Side-chain recognition between a nanobody and an archaeal uS10 domain protein

The target was the small ribosomal subunit protein uS10 domain-containing protein of a Thermoprotei archaeon.

Target sequence: MIVIRIQSTVYEDMYTLCSEIADMCKKLGINVKGPIYLPTKVLVLKYRRRKKLKVYRCKMFIECNESEFRRLLKTIEIPKTIRMEITVTRASHRESTH

Starting nanobody, numbered sequentially along the chain: QVQLVESGGGLVQAGGSLRLSCAASGSTSSINTMGWYRQAPGKQRDFLAVIRSSGSAYYADSVKGRFTISRDNAKNTAYLQMNSLKVEDTAVYYCAARHRFRLARKYWGQGTQVTVSS

The predicted pose of the binder on its target:
């Protein structure tokens, strides 16, 4: 399973990319949790006092491996404002303890 | 290739309402999202709203509660219902669409003028 974190200073870019990834996964039968829209980060620009920069964020949990996901990403021309972090996890579901 | 044509702009009094339309033609099956922007003279183009084919929408804070985006997928048309209009809403309003798999690229309409008088 992978967790992807997508952020941008342009909301539409983040929203559009998250939407497309979710749609692609649905068409391929890949289980997806999300998009989960995270609280907006507000950065105060040091040089320009009282100027604020909003960073819009999303995360998604995708039941595929990183190489499969990177192949999917190669089919998409991603907006330049996007920053994406991919985290690989070994657990795709909660371990049952007994 | 996608072509976008806006309509419904015009002159309206403050407090009034206006409904903009954006008809898409060409390779419309390739459209991921449709949205609305505006640009006042001497200012940068501002994001207003975006909508998926599912009907899921997002709004800029400046227009939330006053503007409503909607979409008719059968007609490949997006709408912007603008209520409680203010003089500061005066601008050229642009429709935009994004292609599936080419999300770095937007298709733009020619724009429609909206003028709000006091």
């Amino acid at each position: 399973m992978i967790v992807i974190r997508i952020q941008s200073t342009v909301y539409e870019d983040m929203y559009t990319l998250c939407s497309e990834i979710a749609d692609m996964c649905k068409k391929l039968g890949i289980n997806v949790k999300g998009p989960i829209y995270l609280p907006t980060k507000v950065l105060v620009l040091k040089y320009r006092r009282r100027k604020k920069l909003k960073v819009y964020r999303c995360k998604m949990f995708i039941e595929c491996n990183e190489s499969e996901f990177r192949r999917l990403l190669k089919t998409i021309e991603i907006p330049k404002t996007i920053r994406m972090e991919i985290t690989v996890t070994r657990a795709s579901h909660r371990e049952s303890t007994h | 290739q996608v072509q976008l044509v806006e309509s419904g702009g015009g002159l309206v009094q403050a407090g009034g309402s206006l409904r903009l339309s954006c008809a898409a033609s060409g390779s419309t099956s390739s459209i991921n999202t449709m949205g609305w922007y505006r640009q006042a003279p001497g200012k940068q183009r501002d994001f207003l709203a975006v909508i998926r084919s599912s009907g899921s929408a997002y709004y800029a804070d400046s227009v939330k509660g006053r503007f409503t985006i909607s979409r008719d997928n059968a007609k490949n048309t997006a709408y912007l219902q603008m209520n409680s209009l203010k003089v500061e809403d005066t601008a050229v309003y642009y429709c935009a669409a994004r292609h599936r798999f080419r999300l770095a690229r937007k298709y733009w309409g020619q724009g429609t003028q909206v003028t709000v008088s006091s």

All structures and binding effects described here, however plausible, were computed and not measured.

When Ser56Asp was applied to the nanobody's CDR2, predicted binding stayed about flat. Serine and aspartate both made a backbone hydrogen bond with target Tyr15, and the added charge found no partner. The starting design remained the template, the best design so far on which each mutant was built.

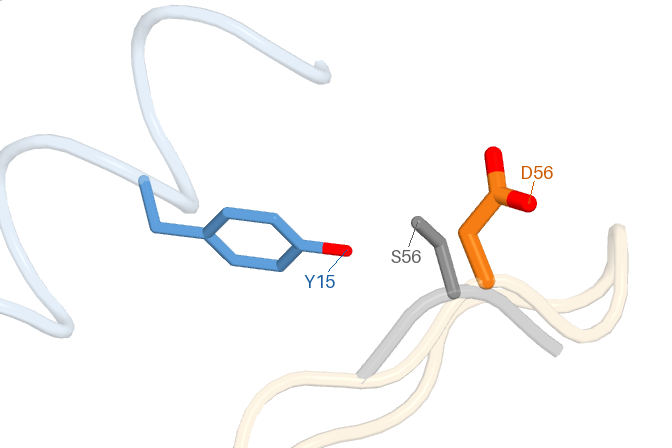
Ser56Asp beside target Tyr15, with the old side chain in gray, the new one in orange and target residues in blue. Dashes in these pictures mark polar contacts in a single prediction; the text follows the consensus of the predictions, so the two can differ.

According to the structural model, Thr33Val + Tyr58Met increased binding. In CDR1, threonine had grazed target Glu12 and Thr16, and valine grazed only Thr16. In CDR2, Tyr58 had rested against target Tyr11, whereas the flexible methionine also reached Glu12 and Tyr15, plausibly fitting the helix surface better. Nearby, binder Arg52 and Ser56 gained hydrogen bonds, while Tyr37 and Arg98 lost some packing. The credit could not be divided from this pair alone, and both mutations entered the template.

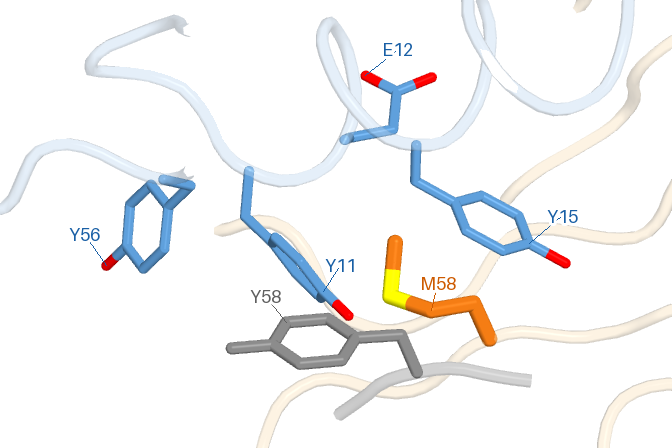
Tyr58Met with target Tyr11, Glu12 and Tyr15.

The next mutant carried Leu103Ile in CDR3, and its predicted affinity was lower than the template's. Leucine had nestled among target Thr16, Leu17, Glu20, Ile76 and Pro79, between a helix and a loop, while its backbone hydrogen-bonded to that of Glu77. The isoleucine mutant could not be placed reliably. Since the two residues are equally nonpolar, branching nearer the backbone probably spoiled the fit, and leucine was retained.

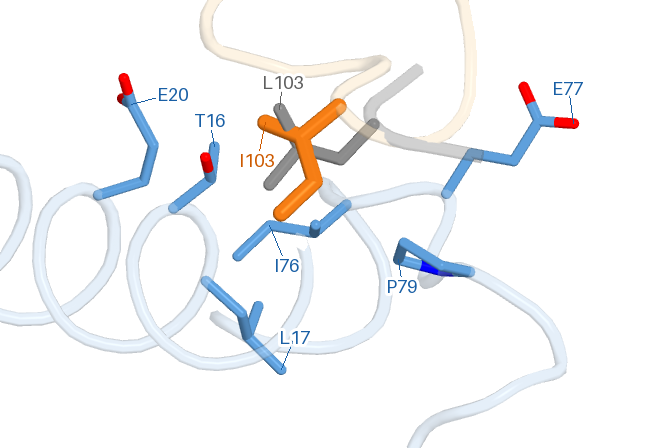
Leu103Ile among target Thr16, Leu17, Glu20, Ile76 and Pro79.

With Leu103His in the binder, computed affinity fell steeply. No dependable binding geometry emerged, so the mutant's contacts were unknown. A flat, polar imidazole was presumably a poor substitute for leucine in this largely nonpolar hollow, and the template stood.

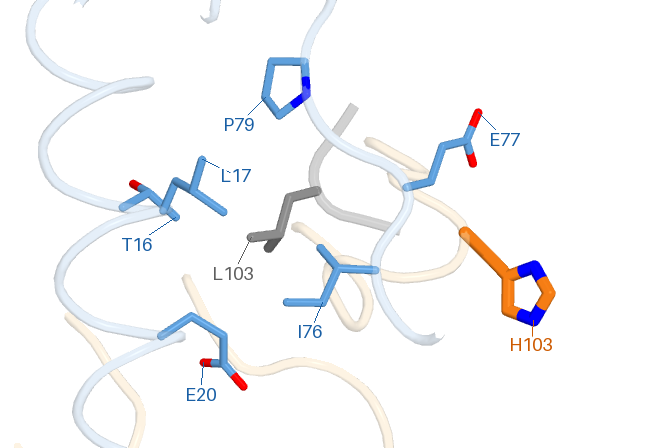
Leu103His, superimposed on the earlier design's pose, near target Leu17, Ile76 and Pro79.

For Met58Trp + Leu103Asn, the model reported severely impaired binding and an uncertain pose. The pair put a bulky indole where methionine had met target Tyr11, Glu12 and Tyr15, and a polar amide in leucine's hollow. The earlier results at position 103 made asparagine a suspect, but either mutation could have done harm. Neither was kept.

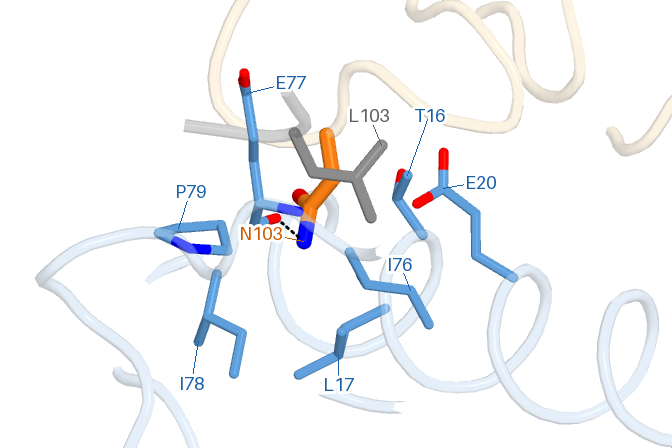
Leu103Asn with target Thr16, Leu17, Glu20 and the loop from Ile76 to Pro79.

When it came to Arg98Lys in CDR3, predicted binding got much worse. Arginine had formed salt bridges with target Glu12 and Asp13, while the lysine mutant had no trustworthy placement. Positive charge alone was evidently insufficient, perhaps because lysine lacks the reach and broad hydrogen-bonding edge of a guanidinium group. Arginine stayed.

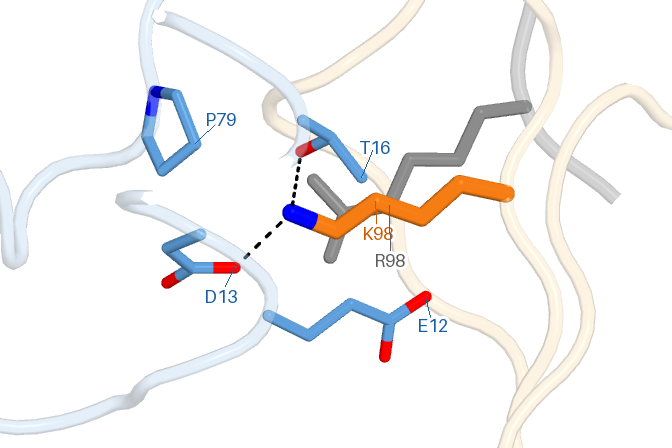
Arg98Lys near target Glu12 and Asp13.

When Met58Tyr + Arg102His was applied, modelled binding went down. The pair restored the original ring at position 58 and replaced a CDR3 arginine that had only brushed target Glu77. The resulting pose was too uncertain to reveal which mutation mattered, and both were dropped.

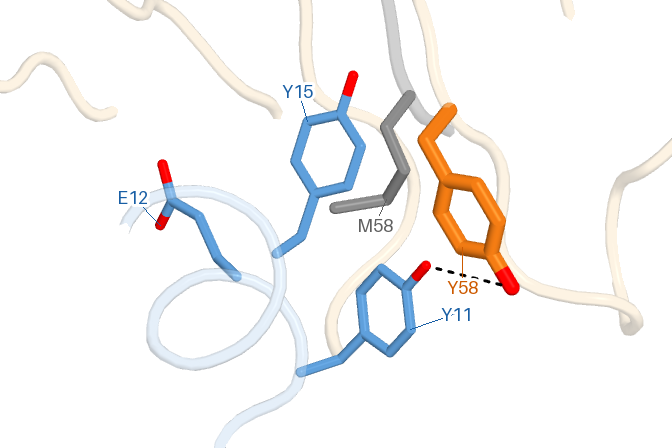
Met58Tyr beside target Tyr11, Glu12 and Tyr15.

According to the model, Phe101Tyr in CDR3 left binding essentially unaffected. Phenylalanine had leaned on target Thr75 and tyrosine leaned on Met24 instead, while the main-chain hydrogen bonding to Glu77 persisted. One ring contact had apparently been traded for a comparable one, and the template kept phenylalanine.

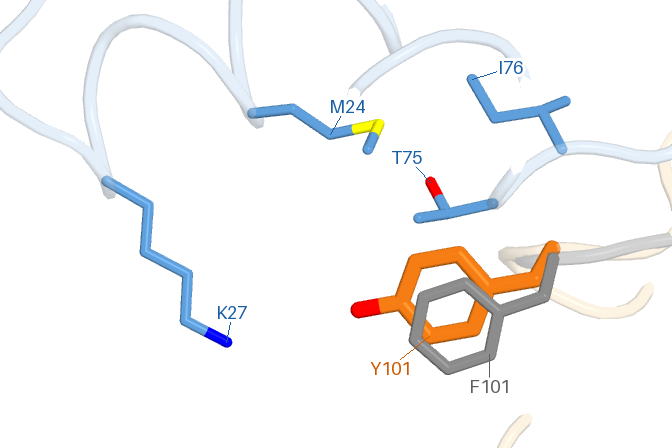
Phe101Tyr near target Met24, Lys27, Thr75 and Ile76.

Next came Arg52Leu in CDR2, which raised the predicted affinity. Arginine had lain against target Ser19, hydrogen-bonded to its backbone and formed a salt bridge with Asp23. Leucine merely skimmed Thr16 and Ser19. Elsewhere, binder Val33 settled against Thr16, while Val50 lost its contact with Glu12 and Ser56 its hydrogen bond to Tyr15. These contacts did not readily explain the gain, although arginine's polar bonds may have scarcely repaid the cost of ordering and desolvating it. Leu52 joined the template.

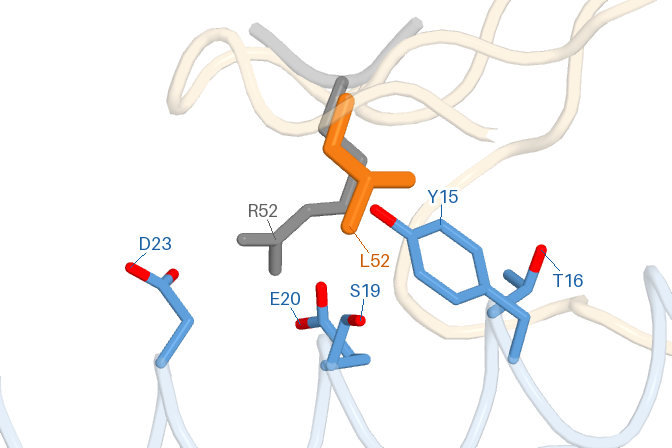
Arg52Leu with target Tyr15, Thr16, Ser19 and Asp23.

With Met58Phe in the binder, expected affinity fell. The phenyl ring still met target Tyr11 and Tyr15 but lacked methionine's contact with Glu12. A rigid ring may have fitted less comfortably against the two tyrosines, and methionine was kept.

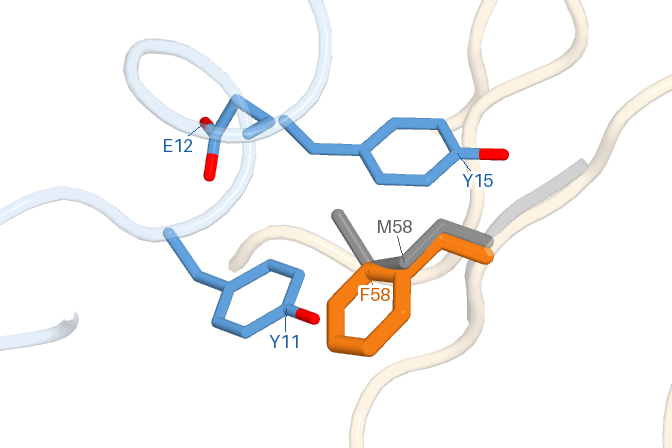
Met58Phe beside target Tyr11, Glu12 and Tyr15.

For Met58Tyr, now tested alone, the model reported impaired binding. Like phenylalanine, tyrosine touched target Tyr11 and Tyr15 but not Glu12, so its hydroxyl offered no rescue. This reversion suggested that methionine had contributed to the earlier gain from Thr33Val + Tyr58Met. The template was unchanged.

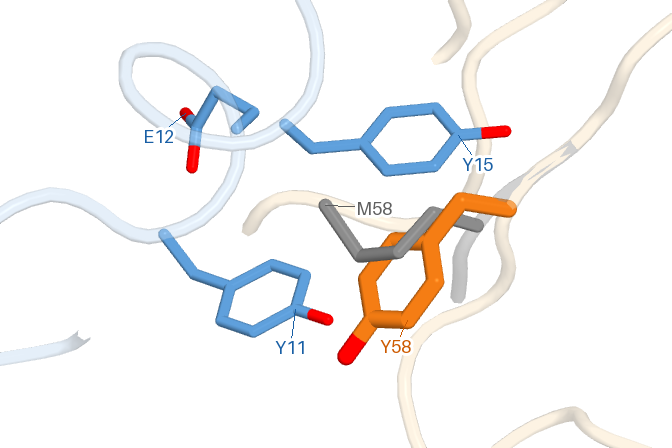
Met58Tyr against target Tyr11, Glu12 and Tyr15.

As for Asn32Met in CDR1, predicted binding stayed roughly where it was. Asparagine's hydrogen bond to target Glu20 gave way to van der Waals contact with the same residue, seemingly an even exchange. Asparagine remained in the template.

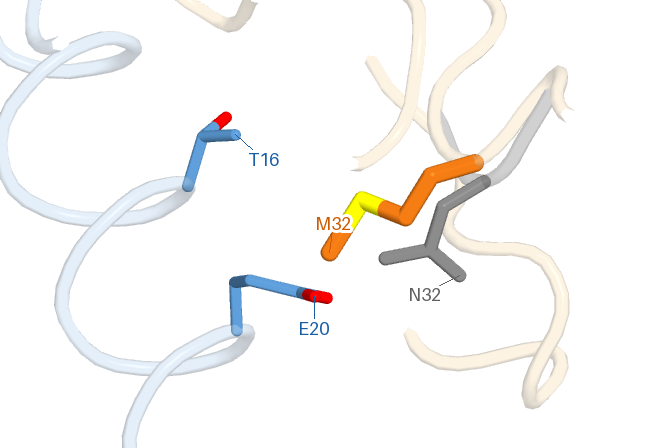
Asn32Met near target Thr16 and Glu20.

When Phe101Val was applied, computed binding went down. In this template the phenyl ring touched both target Met24 and Thr75. Valine reached neither and kept only the main-chain pairing with Glu77. It appeared to give up the ring's contacts with nothing in return, and was not adopted.

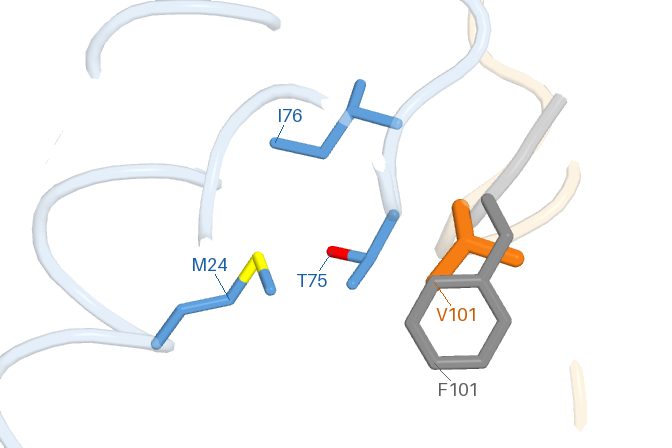
Phe101Val near target Met24, Thr75 and Ile76.

According to the model, Met58Val increased binding. Valine held on to target Tyr11 and Tyr15 but not Glu12. Binder Val50 shifted its contact from Tyr15 to Glu12, and Phe101 lost touch with Thr75. Because valine met the same target residues as the aromatic replacements had, their missing Glu12 contact could not alone explain their poorer showing. A compact aliphatic shape seemed the likelier advantage, and Val58 was carried forward.

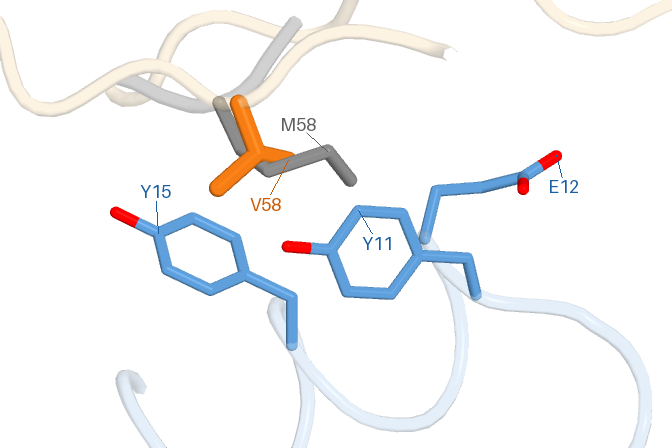
Met58Val beside target Tyr11, Glu12 and Tyr15.

The following mutant carried Phe101Gly, and its predicted affinity exceeded the template's. The ring's contact with target Met24 vanished, but glycine kept the pairing with Glu77 and added a backbone hydrogen bond to Glu20. Binder Leu103 regained contact with Thr16, while Arg100 lost its salt bridge to Glu20. Glycine's conformational freedom may have allowed a closer backbone approach than either the rings or the branched valine could make. Gly101 entered the template.

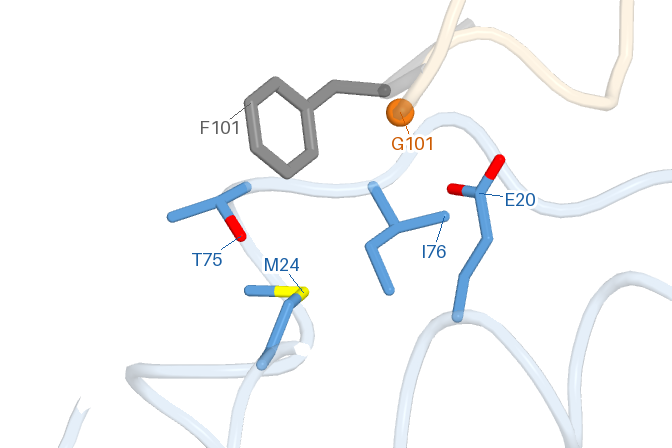
Phe101Gly with target Glu20, Met24, Thr75 and Ile76.

With Ser56Lys + Arg98Ser in the binder, modelled affinity fell. Lys56 only grazed target Tyr15, as serine had, along with Ser19 and Asp23. Ser98 made no persistent contact, forfeiting arginine's salt bridge to Asp13, which binder Lys106 took up. Binder Leu52, Arg100 and Leu103 also lost their respective contacts with Tyr15, Asp23 and Ile76. Given the Arg98Lys result, removing arginine was the likelier cause, though this was not isolated. Neither mutation was kept.

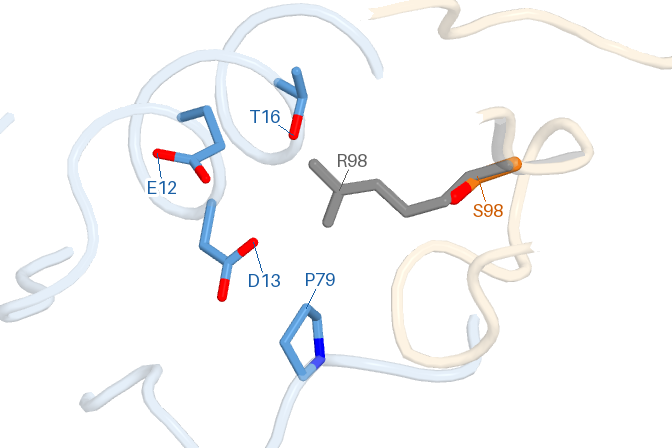
Arg98Ser near target Glu12 and Asp13.

For Leu52Gly, the model reported greatly impaired binding. Leucine had by now come to rest on target Tyr15, which glycine hardly reached. Binder Val50 and Ser56 picked up contacts with Tyr15, and Arg105 replaced Arg102 as the salt-bridge partner of target Glu77, but these shifts did not compensate. The advantage of leucine over arginine therefore seemed to depend on its nonpolar bulk and not just on removal of the charge. Leucine stayed.

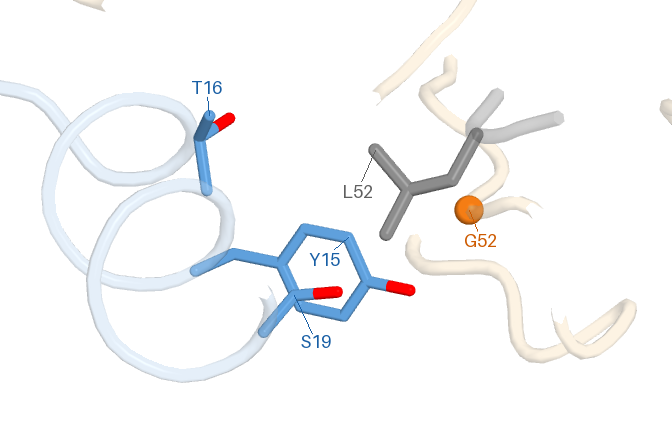
Leu52Gly beside target Tyr15, Thr16 and Ser19.

When it came to Val58His, predicted binding got worse. Histidine preserved the contacts with target Tyr11 and Tyr15 and added a hydrogen bond to Tyr11, while binder Val50 gained contact with Tyr15 and Lys106 a salt bridge to Glu12. The added contacts did not explain the decline, but it matched the pattern of rings faring worse than aliphatic side chains at this position. Valine was retained.

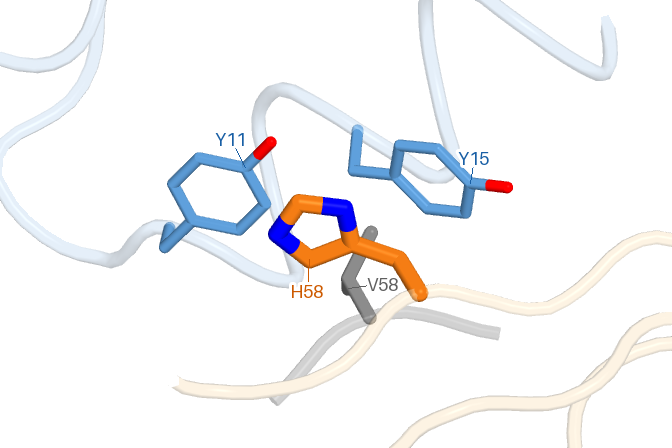
Val58His with target Tyr11 and Tyr15.

The best design overall differed from the start by Thr33Val + Arg52Leu + Tyr58Val + Phe101Gly. It was predicted to bind far better than the starting nanobody, and its interface was modelled with confidence.

Final sequence: QVQLVESGGGLVQAGGSLRLSCAASGSTSSINVMGWYRQAPGKQRDFLAVILSSGSAVYADSVKGRFTISRDNAKNTAYLQMNSLKVEDTAVYYCAARHRGRLARKYWGQGTQVTVSS

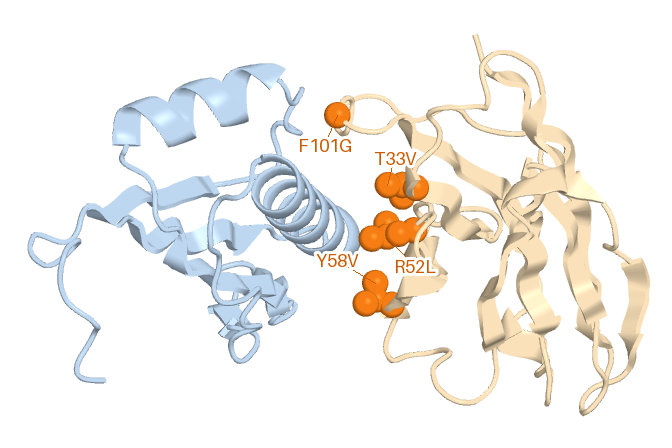
The final complex, with the target in pale blue, the binder in pale orange and side chains that differ from the start as orange spheres.

In CDR3, the predictions favored leucine at binder position 103, filling the hollow between the target's helix and loop, and arginine at 98, facing target Asp13. They favored glycine at 101, which joined Leu103 and Ala104 in main-chain bonding to target Glu77. In CDR2 they favored aliphatic side chains over the target's tyrosines, with leucine at 52 against Tyr15 and valine at 58 against Tyr11 and Tyr15. Val33 met target Thr16, although its own contribution was never isolated. Framework Tyr37, Phe47 and Asp61 and CDR3 Arg100 also contacted the target but went untested.

The binder tolerated Asn32Met and Ser56Asp with no predicted benefit. The predictions argued against rings at 58, glycine or the original arginine at 52, valine at 101, and even conservative replacements of Arg98 or Leu103. On this target they tended to reward a well-fitted shape more than additional polar contacts.